The target is a bacterial protein of the bifunctional nuclease family, possibly a single domain of it. Its binding site combines largely hydrophobic strands with neighboring loops and the acidic end of the chain.

Target sequence: MSKLVEAEVAKVVISQVTEGQLVWLREKGKGEKGRRFVIVIGIFEALAMRRAMMGEAPPRPQTHELIYRILDGLNAQVERVTVSDLRDNTFYAVLTLRVGDKTVEIDARPSDALTIAVHYRVPVFVSEKVFREAAE

Starting nanobody: EVQLAESGGGLVEPGGSLRLSCAASGRTSGIVAWGWGRQAPGKQRELVATIIGKYYRRYVDSVKGRFTISRDNAKNTVYLQMNSLKPEDTAVYYCNAEILDEYDTLSISWGQGTQVTVSS

Folding the sequences together gives this model.
């Protein structure tokens, strides 16, 4: 059984040189001894994540801001995001919502799920399997 | 700051294989990504392969399935295994590393290059 480890987005680095943008995740509350790993994401997702980290809103809602407006309009509460698996060099995530009395789990790319978690300031978890396999 | 040294180039017949190596020295702790580029005569340098972390690997379409990037963290070394080589793979191959400095600024460092020639 894979345990969940609380984590946080440590850093988002935007590259103008290579195709991929870098996002580091780290164990929460472990200082230097905490495990960390990198996920490579697209430029639009990285920019949305940076806006979420900085509390910025663009003049017109872009895709991720539209997602927030849809969630808010439906009274869906974001409870947590879990980076749940690493299979065939692909990371998987689950966005957990509460809608009324129901819990809804949505498959998502980690880039989008993490951006939503950062925007709403909700907990991020990473499965022990993912940390064990991806941490350097 | 970071110095990169390539080796393993040479002359090979079509269909043959070569393995390139690139060793990093200097302030290597800031390296967050490794790659290979190549420059054929009269053409611009193109990125060929990139490796980031344990699991991210990306290749230009023309080499997918034939080239494999890998690394040995203990030796600060990246490799490019080149199989099923074609005449169009002829180029000077350059190792690169992306370095993140203390101000979170990315820069790229390139080696001096090694010649790969694929010819009958």
């Amino acid at each position: 059984m894979s345990k969940l480890v609380e984590a946080e987005v440590a850093k988002v680095v935007i590259s103008q040189v290579t195709e991929g943008q870098l996002v580091w995740l780290r164990e929460k509350g472990k200082g230097e001894k905490g495990r960390r790993f990198v996920i490579v994401i697209g430029i639009f997702e990285a920019l949305a994540m940076r806006r979420a980290m900085m509390g910025e809103a663009p003049p017109r809602p872009q895709t991720h801001e539209l997602i927030y407006r849809i969630l808010d309009g439906l009274n869906a509460q974001v409870e947590r995001v879990t980076v749940s698996d690493l299979r065939d060099n692909t990371f998987y995530a689950v966005l957990t919502l509460r809608v009324g009395d129901k819990t809804v789990e949505i498959d998502a790319r980690p880039s989008d799920a993490l951006t939503i978690a950062v925007h709403y300031r909700v907990p991020v978890f990473v499965s022990e399997k993912v940390f064990r396999e991806a941490a350097e | 700051e970071v110095q990169l040294a390539e080796s393993g180039g040479g002359l090979v017949e079509p269909g043959g294989s070569l393995r390139l190596s690139c060793a990093a020295s200097g302030r290597t702790s800031g390296i967050v990504a490794w790659g290979w580029g190549r420059q054929a005569p009269g053409k611009q340098r193109e990125l060929v392969a990139t490796i980031i972390g344990k699991y991210y690997r990306r290749y230009v379409d023309s080499v997918k399935g034939r080239f494999t990037i890998s690394r040995d963290n203990a030796k600060n070394t990246v490799y490019l295994q080149m199989n099923s080589l074609k005449p169009e793979d002829t180029a000077v191959y350059y190792c690169n590393a992306e370095i993140l400095d203390e101000y979170d600024t990315l820069s790229i460092s390139w080696g001096q290059g090694t010649q790969v020639t694929v010819s009958s």

Numbering is sequential along each chain rather than following an antibody scheme, and every mutation is in the nanobody. All structures and outcomes here are computed predictions, not measurements. Each variant is compared with the working design, the best one so far.

## Variant 1

Q: What does R57→Y do in CDR2?

A: It is predicted to be harmless, but offers no gain and is not kept. Neither side chain makes lasting contact with the target.

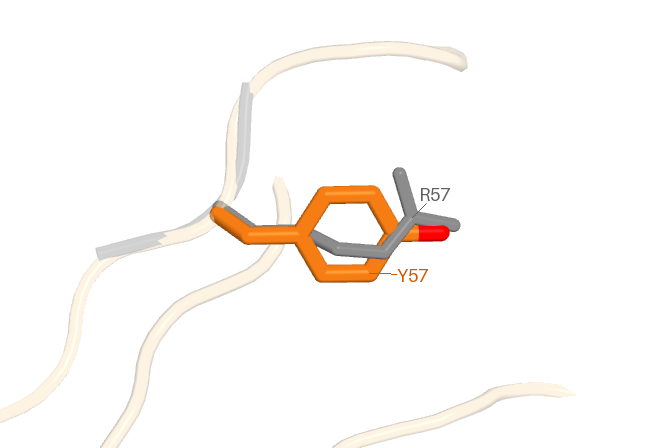
R57→Y, with the old side chain gray and the new orange; target residues, blue elsewhere, are too distant to appear. In every panel, a dashed line is a polar contact in that particular model; only those that persist from model to model count as bonds in the text.

## Variant 2

Q: How do V32→S in CDR1 and L100→R in CDR3 fare?

A: The calculation strongly disfavors them. V32 rested against the target's L22 and W24, and L100 against its V13. Polar replacements probably suit this hydrophobic patch poorly, though no reliable complex emerges to inspect.

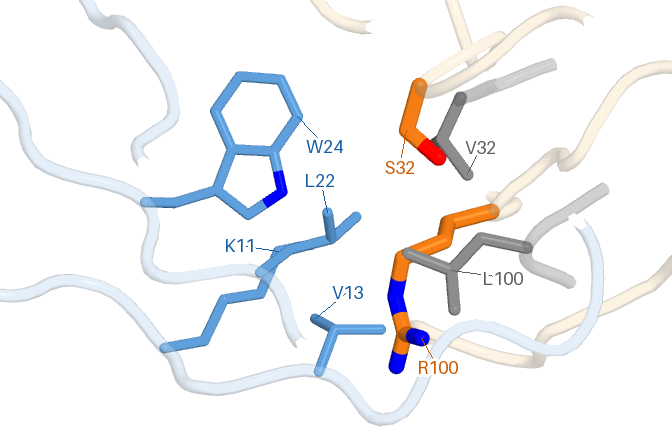
L100→R and V32→S beside target K11, V13, L22 and W24.

## Variant 3

Q: What follows from K54→H and R58→Q in CDR2?

A: The result is inferior by the score. K54 hydrogen-bonded to the target backbone at E133 and A135, which histidine only grazes. Glutamine reduces the salt bridge with target E19 to a hydrogen bond, and binder Y55 shifts its contacts. Either mutation could be responsible.

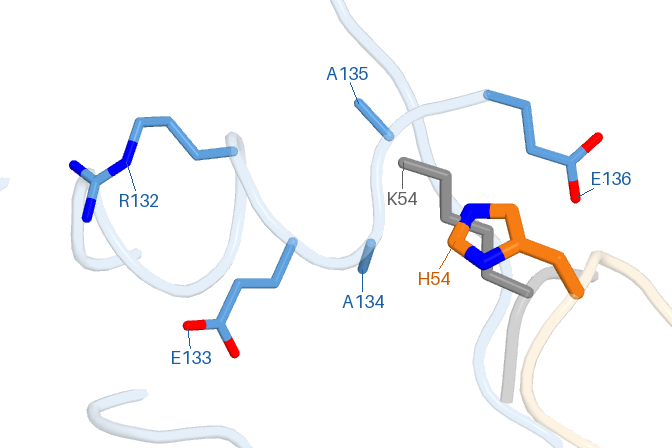
K54→H beside target residues R132 through E136.

## Variant 4

Q: What if CDR2 takes G53→K, Y56→F and R58→L?

A: They are predicted to be very harmful, leaving no dependable binding geometry. G53 lay near target V38 and E136, where lysine may not fit. Y56, which leaned on target V40, loses its hydroxyl, and leucine cannot form R58's salt bridge.

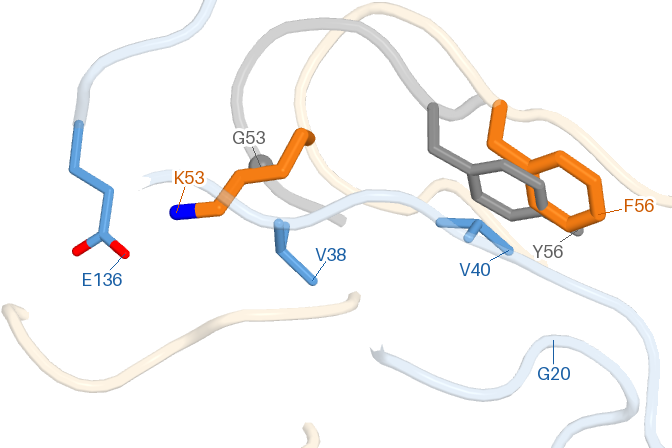
Y56→F and G53→K with target G20, V38, V40 and E136.

## Variant 5

Q: How does CDR3 respond to L100→F, D104→L and L106→G?

A: This set is far inferior by the score, and its placement is uncertain. Both original leucines touched target V13, while D104 paired with target K11. Altered packing and the missing charge may both contribute.

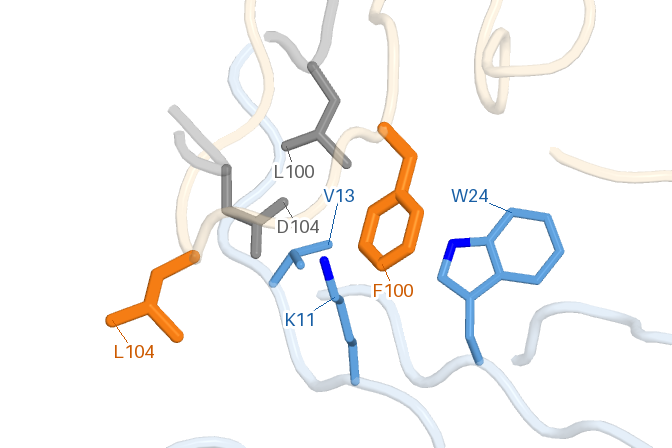
L100→F and D104→L near target K11, V13 and W24.

## Variant 6

Q: Does S107→T in CDR3 matter?

A: The calculation is essentially indifferent, and serine stays. Neither residue steadily engages the target, so the added methyl group seems to have nothing to contact.

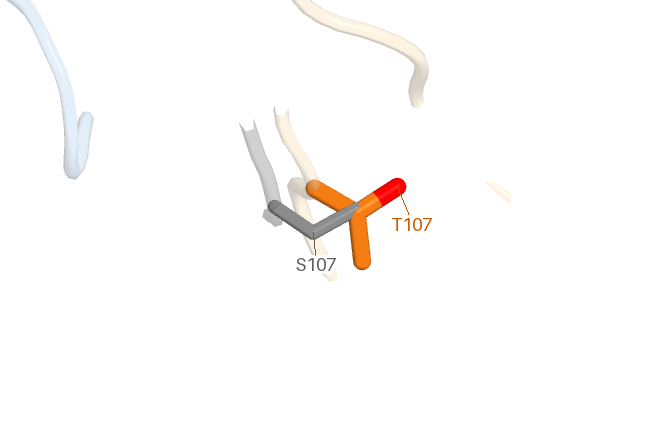
S107→T, with no target residue near enough to draw.

## Variant 7

Q: What does L100→N do alone?

A: It is strongly disfavored by the calculation. Leucine's packing against target V13 fades to a glancing contact, and binder D104 no longer lies against target K11. Asparagine is similar in size but polar, suggesting that hydrophobic character matters here.

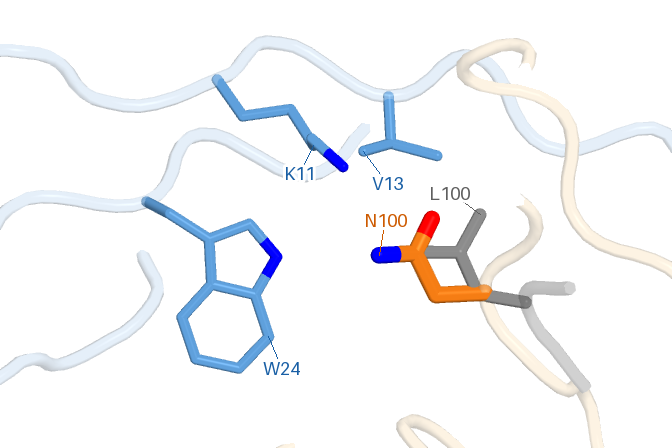
L100→N with target K11, V13 and W24.

## Variant 8

Q: What comes of K54→R and Y55→T in CDR2, with I108→E in CDR3?

A: The trio is favored by the calculation and becomes the working design. Arginine keeps the hydrogen bonds to the target backbone at E133 and A135 and lies along E136; its guanidinium group is well suited to carbonyl oxygens. Threonine retains target L86 and N89, trading E133 and A134 for F91. Glutamate touches target V17 as isoleucine did. No single mutation can be credited.

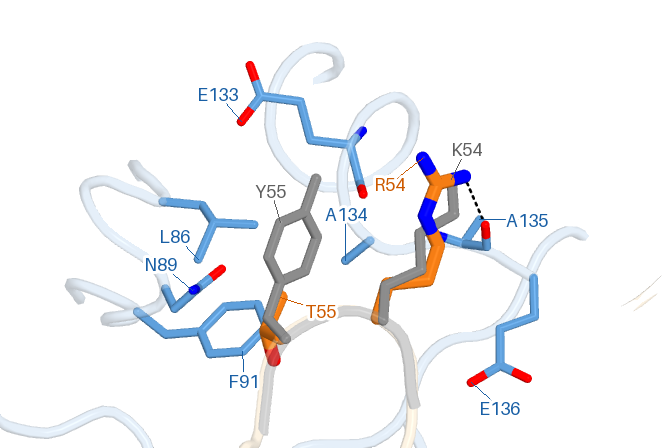
K54→R and Y55→T among target L86, N89, F91 and E133 through E136.

## Variant 9

Q: How do D104→G, L106→M and the reversal E108→I compare?

A: Together they are predicted to be harmful. Glycine gives up the salt bridge to target K11, methionine keeps target V13 but loses S15, and isoleucine still meets target V17. Binder R58 also loses its bridge to target E19, so missing charge pairs are a plausible cause.

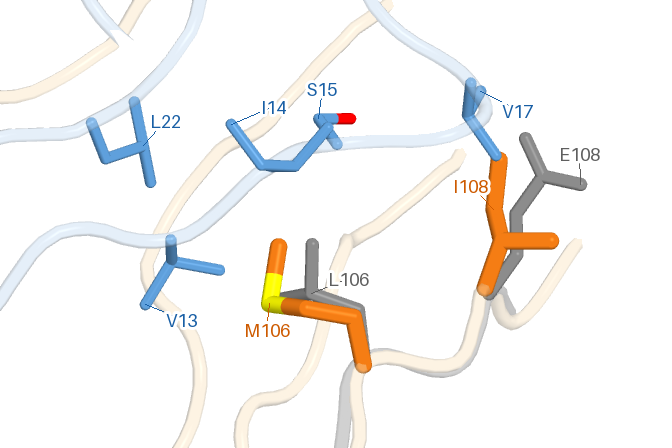
L106→M and E108→I near target V13, S15 and V17.

## Variant 10

Q: What about T55→V, D104→E and E108→M?

A: They are about level by the score and are not adopted. Valine keeps threonine's partners and adds target A134, glutamate preserves the bridge to target K11, and methionine stays on target V17. Binder L100 loses contact with target W24, but the chemistry is largely conserved.

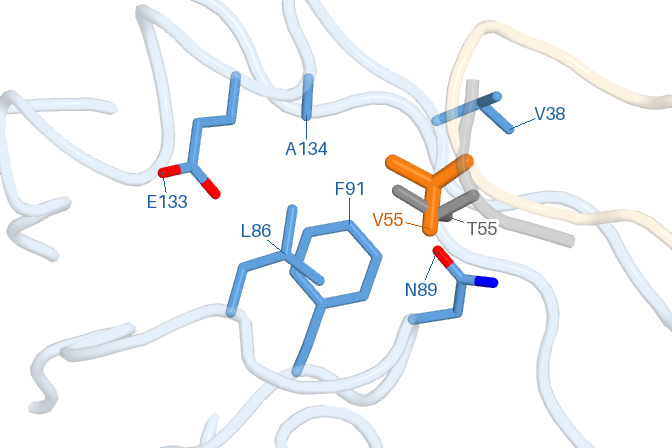
T55→V among target L86, N89, F91 and A134.

## Variant 11

Q: What happens when R57→Y is paired with L106→A?

A: The pair is superior by the score, and both are carried forward. Position 57 only skims target N89 either way. Alanine gives up leucine's packing on target V13 and S15 and just brushes V17. Binder E98 gains a hydrogen bond to target T18, while binder R54 loses contact with target A134. These contacts do not clearly explain the gain.

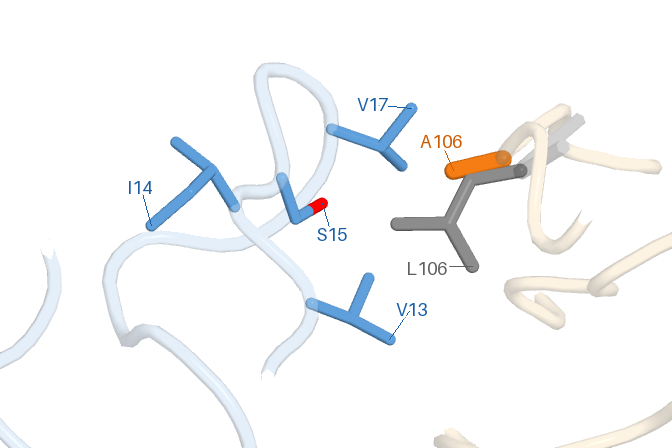
L106→A beside target V13, I14, S15 and V17.

## Variant 12

Q: What is the effect of D104→Y?

A: It is predicted to be very harmful. Tyrosine lies against target K11 and W24 but cannot replace the salt bridge. Binder V32 and L100 lose target L22 and V13 respectively, and binder E102 approaches the like-charged target E32. The acid may help hold CDR3 in position.

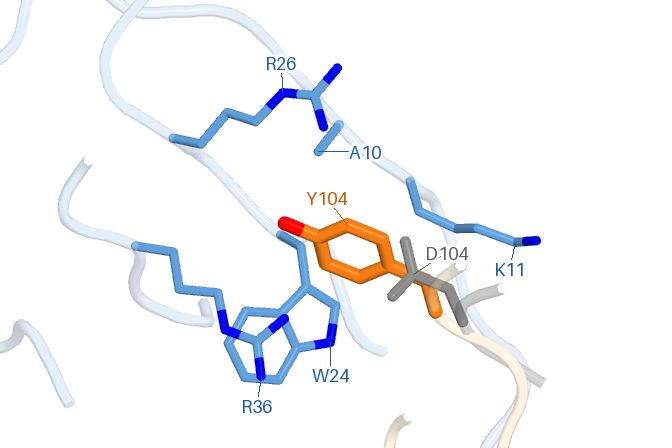
D104→Y, with the old binder overlaid on the new pose, near target K11, W24, R26 and R36.

## Variant 13

Q: Where do T55→Y, E98→V and A106→L lead?

A: The calculation has no real preference, so the working design stands. Tyrosine keeps target L86 but loses N89 and F91. Valine, in CDR3, drops the hydrogen bonds to target S15 and T18 while retaining the packing, and leucine reaches target V13, S15 and V17. Gains and losses may cancel.

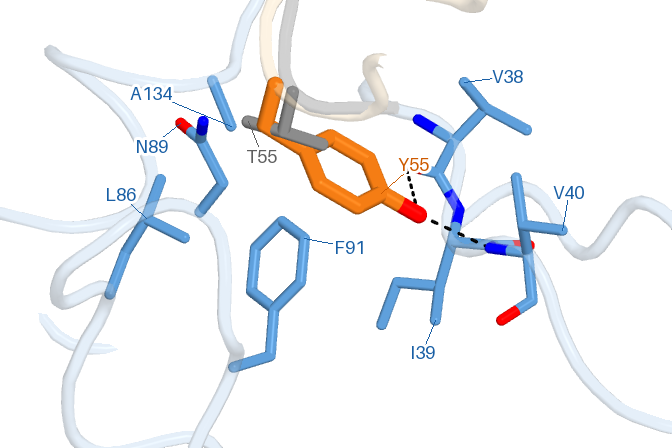
T55→Y with target V38, V40, L86, N89 and F91.

## Variant 14

Q: How does E108→Y fare?

A: The calculation disfavors it. Tyrosine keeps the contact with target V17 and adds a hydrogen bond to its backbone, but binder E98 loses its packing on target V17 and T18. The ring may gain its bond at a neighbor's expense.

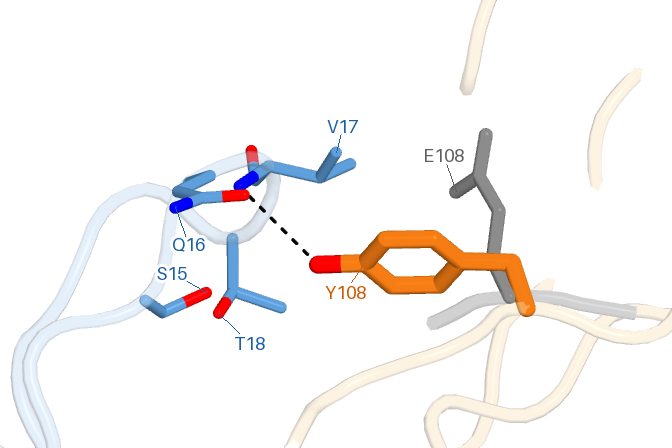
E108→Y beside target S15, Q16, V17 and T18.

## Variant 15

Q: What results from I52→F in CDR2, with D104→E and S107→G?

A: The variant is far inferior by the score, with no trustworthy pose. I52 fitted against target L22 and V40, where phenylalanine may be too bulky. Glutamate at 104 kept its salt bridge earlier, and S107 hardly reached target V17, although glycine could loosen the loop. The cause is not isolated.

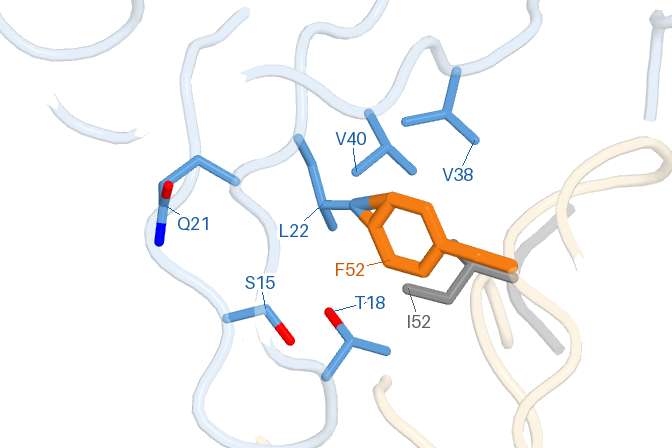
I52→F among target T18, L22, V38 and V40.

## Variant 16

Q: What does R58→L do by itself?

A: It is predicted to be severely harmful, and the complex can no longer be modelled with confidence. Arginine lay against target E19 and paired with its charge. Leucine can offer that carboxylate neither a charge nor a hydrogen bond, which probably explains the loss.

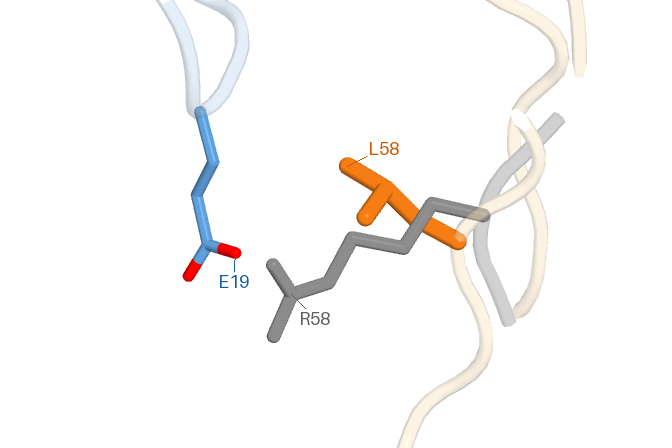
R58→L beside target E19.

## Variant 17

Q: And R54→W?

A: The calculation heavily disfavors it and finds no convincing placement. Arginine hydrogen-bonded to the backbone of target A135 and rested on E136. A rigid, neutral ring seems a poor match for this acidic chain end.

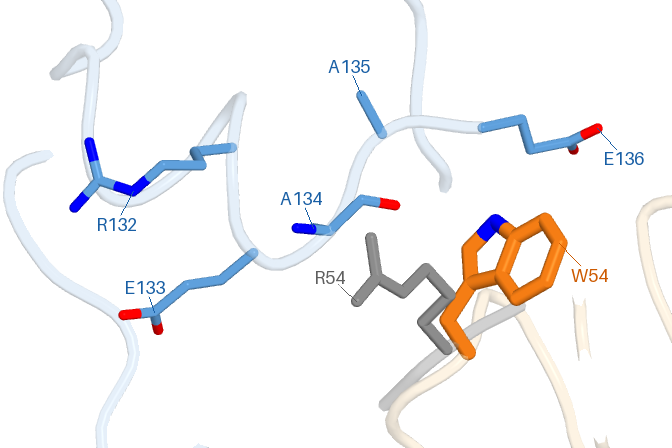
R54→W with target residues R132 through E136.

## Variant 18

Q: What does E98→V do alone?

A: It is predicted to be helpful and joins the working design. The hydrogen bonds to target S15 and T18 disappear, packing on V17 and T18 remains, and the binder's framework L47 now meets target E19. Valine may avoid the cost of partly burying a charge. Its companions in variant 13 apparently masked the benefit.

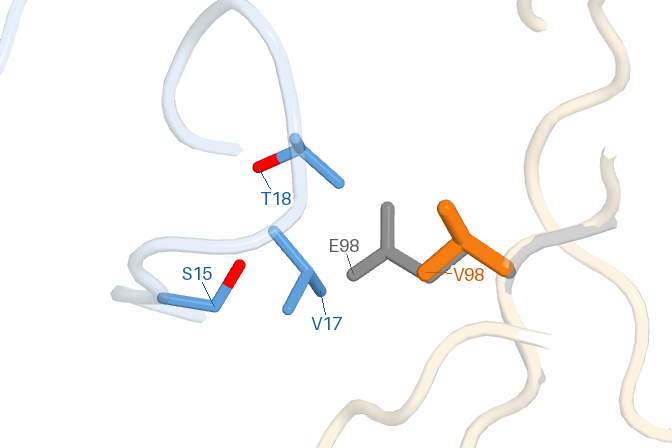
E98→V beside target S15, V17 and T18.

## The final design

Variant 18 is the best overall, far superior to the start by the score and with a confidently predicted interface. It carries K54→R, Y55→T, R57→Y, E98→V, L106→A and I108→E.

Final sequence: EVQLAESGGGLVEPGGSLRLSCAASGRTSGIVAWGWGRQAPGKQRELVATIIGRTYYRYVDSVKGRFTISRDNAKNTVYLQMNSLKPEDTAVYYCNAVILDEYDTASESWGQGTQVTVSS

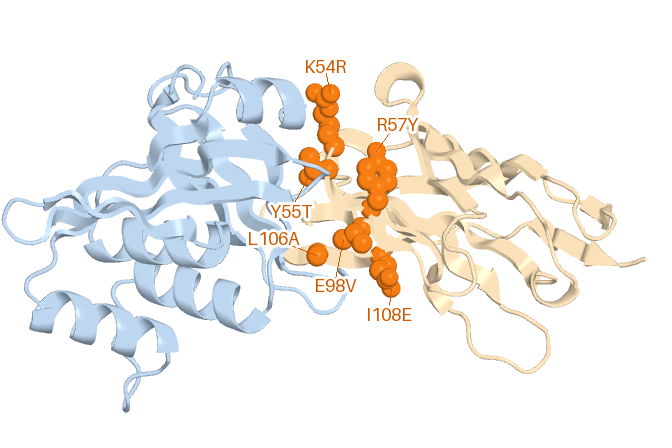
The final complex, with the target pale blue, the binder pale orange and the mutated side chains as orange spheres.

## What this target wants

The predictions favor hydrophobic side chains over the target's strands: binder V32, I52, Y56 and L100 cover target V13, L22, W24 and V40. Around them, they favor complementary charges, with arginine at 58 for target E19, an acid at 104 for target K11, and arginine at 54 for the backbone at the target's chain end. Binder R71, never varied, pairs with target E136.

Valine is preferred to glutamate at binder position 98, against target V17 and T18. Binder R54, T55, Y57, A106 and E108 are favored as parts of combinations, so their individual worth is uncertain.

The calculations argue against making position 100 polar, removing the charge at 54, 58 or 104, and placing large rings at 54, 104, 108 or possibly 52. An added hydrogen bond does not by itself predict a better design.